# Designing a minibinder against cytidine deaminase

The target is cytidine deaminase from Aquabacter spiritensis.

Target sequence: MPQPARVPRLGLDALLDAAKSASMHAYAPYSRFKVGAALLSAGGGVYVGCNVENVAYPIGTCAEAAAIAAARVAEGETLSALAIAIYAIGSDGLQAPCSPCGACRQRIIECNPDMTVHFFAERGTMMSLTARELLPYSFTF

Starting binder sequence: MLKHFRRLKEAIEEGEAEIEDLRIAGAVMLAEALIWRAGRRGKDRRYSEERIERIEAAAERLKNIASYKPGSYDREEALRIVDELIALLQ

All structures and binding effects described here are computed rather than measured, so they may be mistaken.

## The binder's second helix and its flanking loops

Round 1 tests E32K on the starting design, where binder E32 hydrogen-bonds to target S21. Predicted binding is essentially unchanged. Lysine keeps that bond and adds a salt bridge to target D17, which suggests that a long polar side chain of either charge fits here. E32 stays.

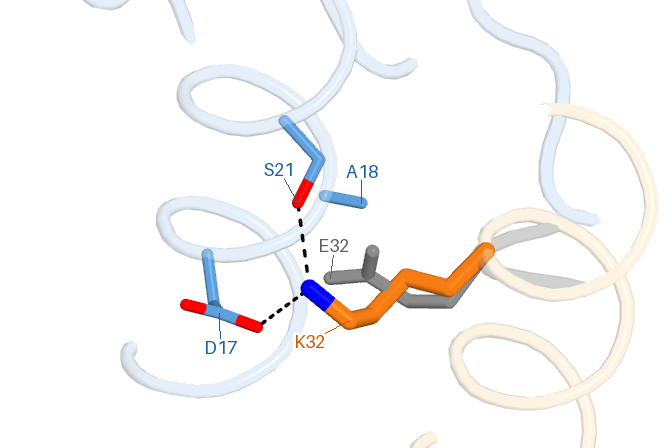
Binder substitution E32K near target D17, A18 and S21, with the old side chain in gray, the new one in orange and target residues in blue. Each close-up shows one of several predicted models, with close polar atoms joined by dashes; the text follows the consensus of the predictions, so the two can differ.

Round 2 makes G39A in a binder loop, where glycine only grazes target H25. Predicted binding holds steady. Alanine also just brushes the histidine, probably lying too far out for its methyl group to matter, and is not kept.

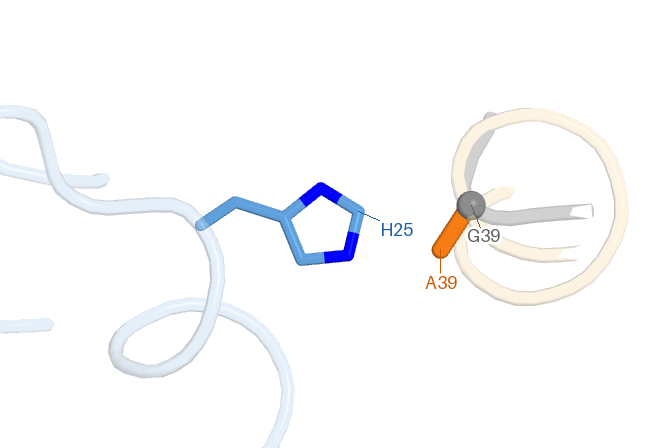
Binder substitution G39A beside target H25.

In round 3, A27G removes the binder methyl group that rests on target V46. The predicted effect on binding is negligible. Glycine has only glancing contact with target G44 and V46, so the methyl seems to contribute little. The starting design remains the current lead.

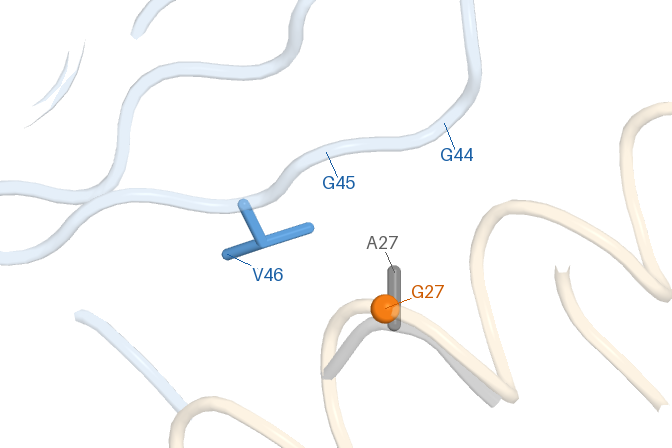
Binder substitution A27G with target G44, G45 and V46.

Round 4 introduces V28I, where the binder's valine nestles against target A14, L15 and V46. This is predicted to weaken binding. Isoleucine touches target G11, A14 and L15 but loses V46, and binder I35 slips off target H25. One extra carbon may be enough to unseat the helix, and valine is retained.

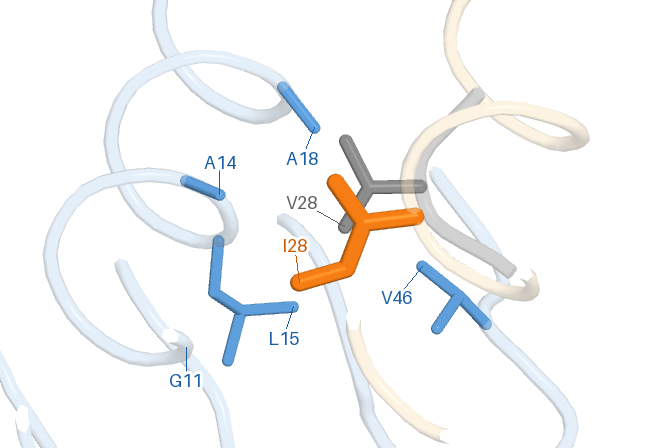
Binder substitution V28I among target G11, A14, L15, A18 and V46.

Round 5 tries E18Y at a binder loop residue that skims target P8. Predicted binding is about the same. Tyrosine lies against the proline, a common pairing for aromatic rings, but this peripheral contact appears to add little and is not adopted.

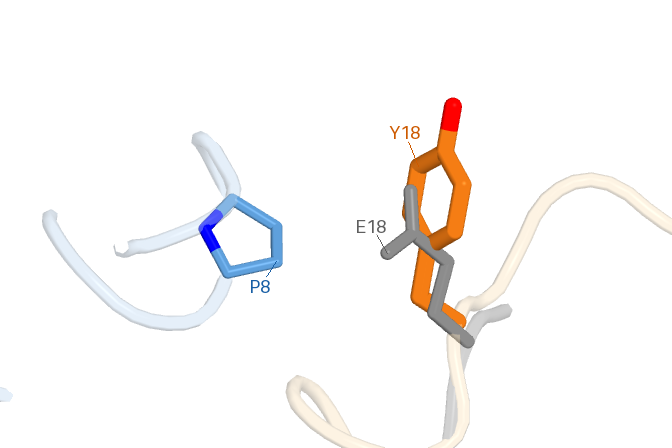
Binder substitution E18Y beside target P8.

Round 6 makes I35L, where the binder's isoleucine contacts target S21, A22, H25 and V48. Predicted binding is improved, and this design becomes the current lead. Leucine has the same partners, while binder V28 gains contact with target A18 and binder A31 loses target V46. The contacts alone do not explain the gain. Leucine branches farther from the backbone and favors helices more than isoleucine does, and either property could help.

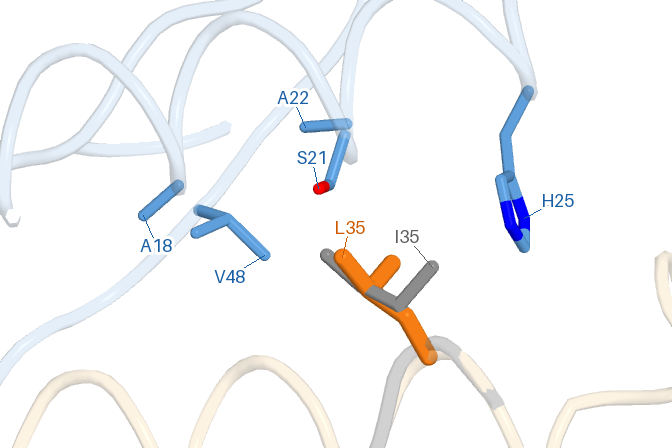
Binder substitution I35L with target A18, S21, A22, H25 and V48.

## Along the target helix from R9 to H25

Round 7 tests D21W. The binder's aspartate sits against target P8 and L10 and hydrogen-bonds to the backbone of target G11. The substitution is predicted to weaken binding greatly. Tryptophan keeps only the L10 contact. Backbone NH groups at the start of a helix lack their usual partners, and aspartate is well suited to capping them, so the loss of that cap is a likely cause. D21 stays.

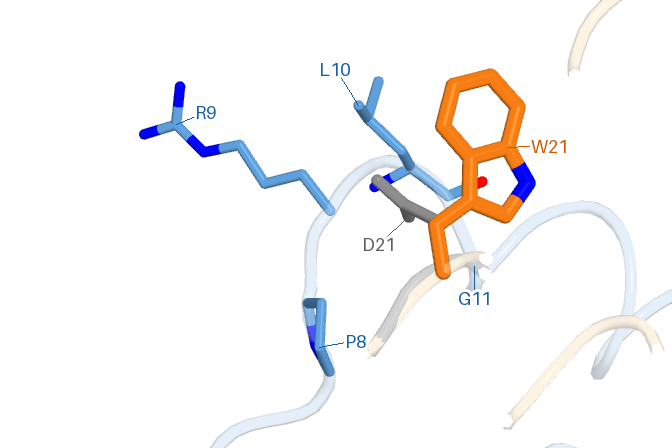
Binder substitution D21W near target P8, R9, L10 and G11.

Round 8 makes V28M in the current lead, whose valine touches target A14, A18 and V46. Predicted binding is sharply reduced. The complex can no longer be modelled with confidence, so no new contacts can be assigned. Methionine is hydrophobic but may be too long for the space, and it is dropped.

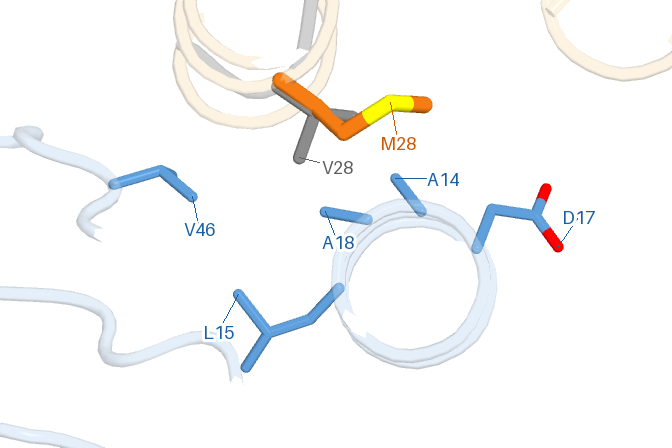
Binder substitution V28M with target A14, L15, D17, A18 and V46.

Round 9 replaces the same binder valine, between target A14, A18 and V46, through V28R. Predicted binding falls steeply, and valine remains. Again, no reliable bound arrangement emerges. Arginine would bring both bulk and charge into a tight nonpolar site.

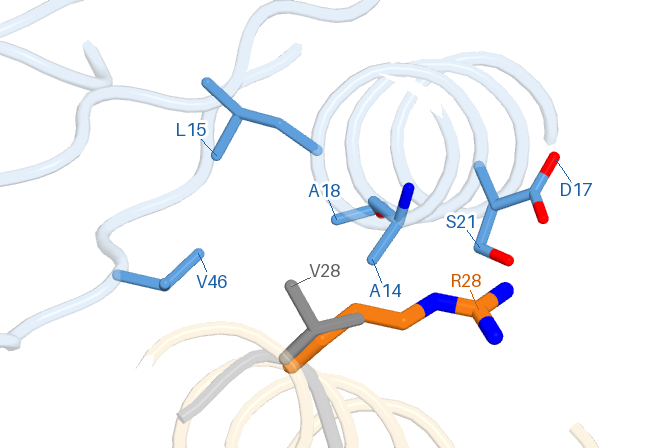
Binder substitution V28R with target A14, L15, D17, A18, S21 and V46.

In round 10, A38L enlarges a residue of the binder's second helix that lightly brushes target H25. Predicted binding hardly moves. Leucine finds no lasting partner on the target, suggesting that the position lies beyond the useful surface. It is not carried forward.

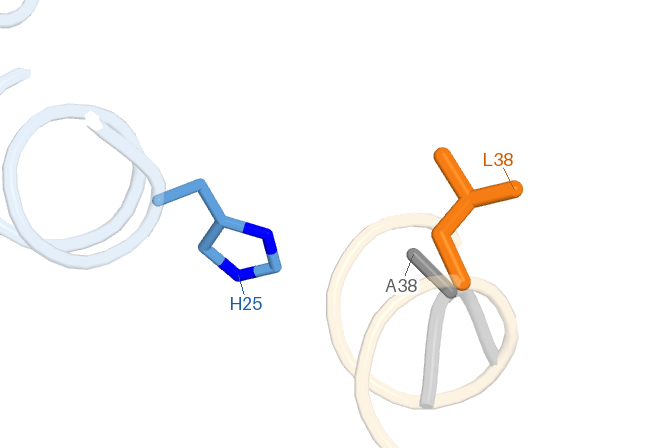
Binder substitution A38L near target H25.

Round 11 tests E32N, shortening the binder side chain that hydrogen-bonds to target S21. Predicted binding is reduced, so glutamate stays. Asparagine still makes the bond, leaving the loss unexplained by contacts. Glutamate and lysine are both longer, charged and more comfortable in a helix, and any of these shared features may matter.

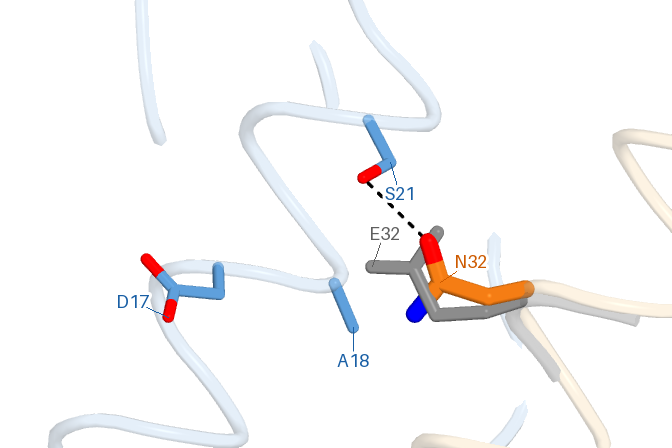
Binder substitution E32N with target D17, A18 and S21.

Round 12 makes D21N at the binder aspartate that contacts target P8, L10 and the G11 backbone. A large drop in binding is predicted, and the substitution is discarded. Asparagine loses the hydrogen bond and only grazes these residues, while binder E18 and E20 come away from target P8. Since asparagine is nearly the size of aspartate, the site probably needs the carboxylate itself, whose negative charge complements the partial positive charge at the start of a helix.

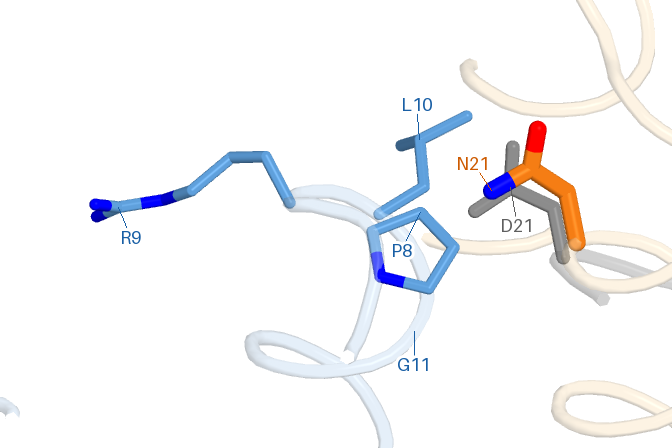
Binder substitution D21N near target P8, R9, L10 and G11.

## Where the target helix meets the strands

Round 13 introduces V28W at the binder valine lying against target A14, A18 and V46. It is predicted to weaken binding severely and is not kept. Tryptophan hydrogen-bonds to the backbone of target A14 and touches A14, D17 and A18, but loses V46. The ring seems to lie along the target helix because it cannot fit where valine sits.

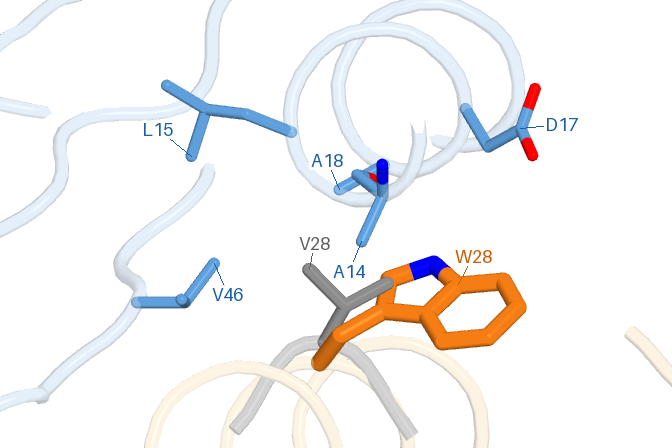
Binder substitution V28W with target A14, L15, D17, A18 and V46.

Round 14 tests A27M, where the binder's alanine rests on target V46. Predicted binding is much reduced. Methionine spreads over target L40, G44, G45 and V46, but wider contact need not mean a better fit. Given that glycine is tolerated, the likely requirement is a residue small enough to let the helix approach the strands. Alanine stays.

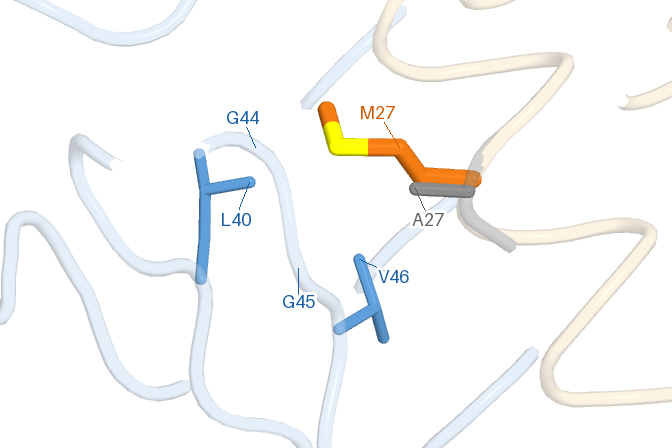
Binder substitution A27M against target L40, G44, G45 and V46.

Round 15 makes A25V at a position in the binder's second helix with no consistent target contact. This is predicted to strengthen binding, and the design, which also carries I35L, becomes the current lead. Valine only skims target L10, G11 and A14. Elsewhere, binder K3 gains a salt bridge to target D17, binder D21 a hydrogen bond to the target L10 backbone, and binder V28 a contact with target L15, although binder E18 loosens from target P8. The benefit may be indirect, with valine helping to seat its neighbors.

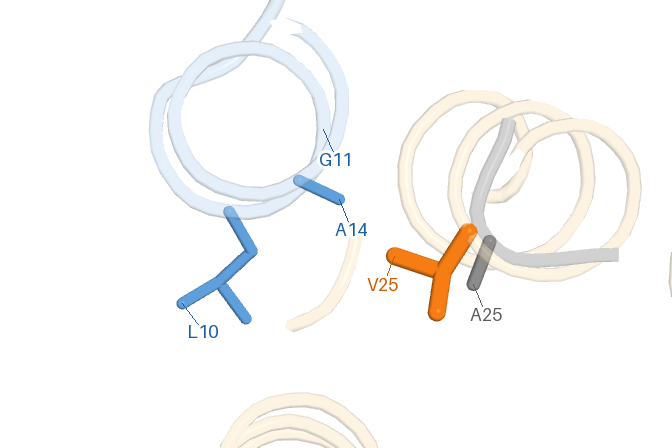
Binder substitution A25V near target L10, G11 and A14.

Round 16 tries V28L, with the binder's valine now touching target A14, L15, A18 and V46. Predicted binding is greatly reduced, and no dependable model of the complex results. Every replacement tried here is larger than valine and fares worse, which points to a strict size limit. V28 is retained.

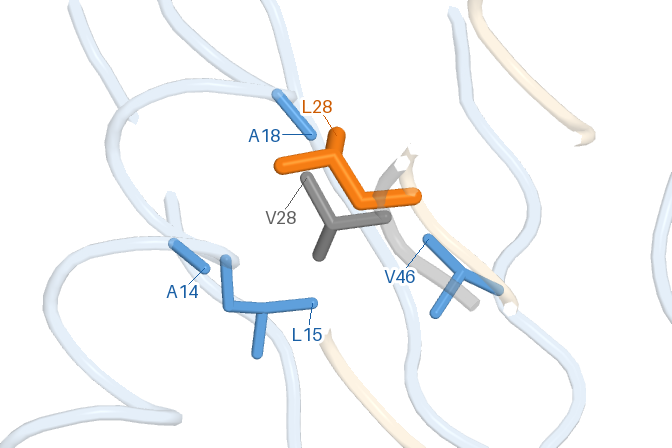
Binder substitution V28L among target A14, L15, A18 and V46.

## Around target P8 and D17

Round 17 makes E20Y, where the binder's glutamate lies against target P8. The substitution is predicted to weaken binding and is set aside. Tyrosine touches the same proline, so the contacts offer no explanation. Glutamate may be useful for its charge or for stabilizing the beginning of the binder's second helix.

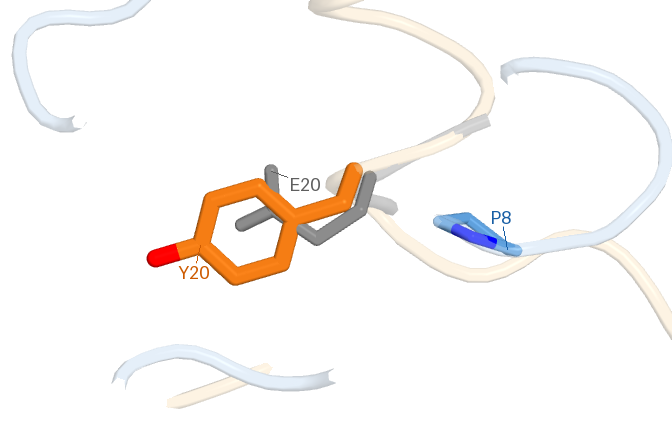
Binder substitution E20Y beside target P8.

In round 18, K3L replaces the lysine in the binder's first helix that forms a salt bridge with target D17. Predicted binding is little changed, and K3 stays. Leucine makes no stable target contact. Binder R7 also loses its contact with target L10 and its salt bridge to target D13, while moving away from the like charge of target R9. These salt bridges may be worth little, or the relief of repulsion may offset their loss.

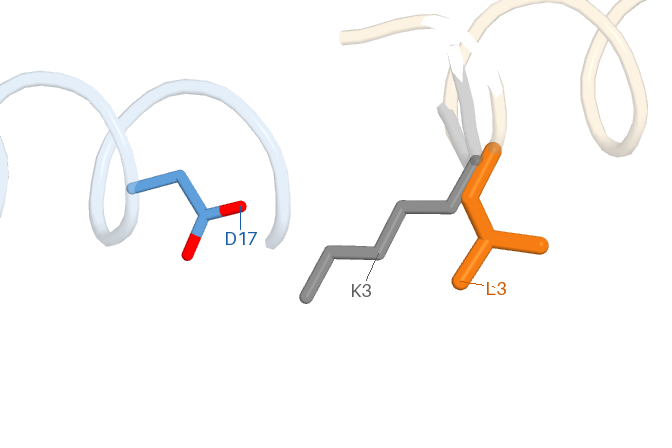
Binder substitution K3L near target D17.

Round 19 tests E18V at the binder loop residue that grazes target P8. Predicted binding stays level. Valine, like tyrosine earlier, makes closer contact with the proline to no evident advantage, so the current lead stands.

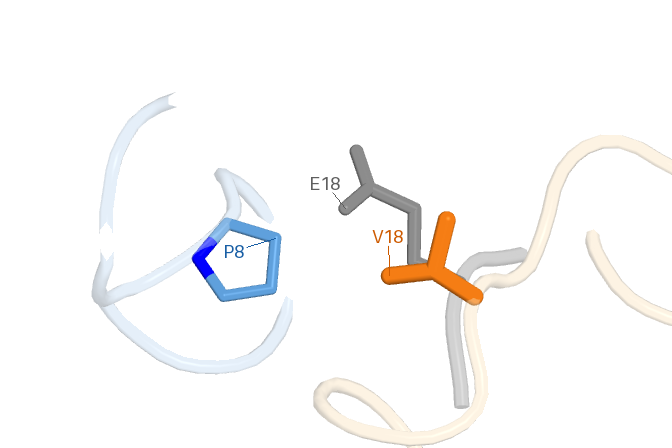
Binder substitution E18V beside target P8.

## What this target wants from a binder

The best design is the one from round 15, carrying A25V and I35L. Its interface is modelled with confidence, and it is predicted to bind far better than the starting design.

Final binder sequence: MLKHFRRLKEAIEEGEAEIEDLRIVGAVMLAEALLWRAGRRGKDRRYSEERIERIEAAAERLKNIASYKPGSYDREEALRIVDELIALLQ

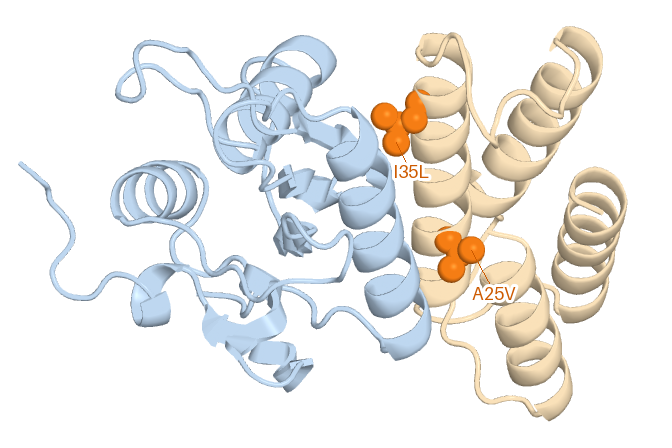
The whole final complex, with the target in pale blue, the binder in pale orange and the side chains that differ from the start as orange spheres.

The predictions favor a binder helix that lies close against the target's helix and adjoining strands. At one end, binder position 21 needs aspartate to cap the backbone at target L10 and G11. In the middle, position 28 needs a compact valine against target A14, L15, A18 and V46, with alanine or glycine at 27 and valine preferred to alanine at 25. At the other end, leucine suits position 35 better than isoleucine, against target S21, A22, H25 and V48.

Among the binder's other polar positions, the predictions favor glutamate or lysine over asparagine at 32, and glutamate over tyrosine at 20. The substitutions tried at 3, 18, 38 and 39 make little difference. The main things to avoid are added bulk at 27 or 28 and loss of the carboxylate at 21. A new contact is not enough to improve predicted binding: both gains come from modest changes in the shape of nonpolar side chains.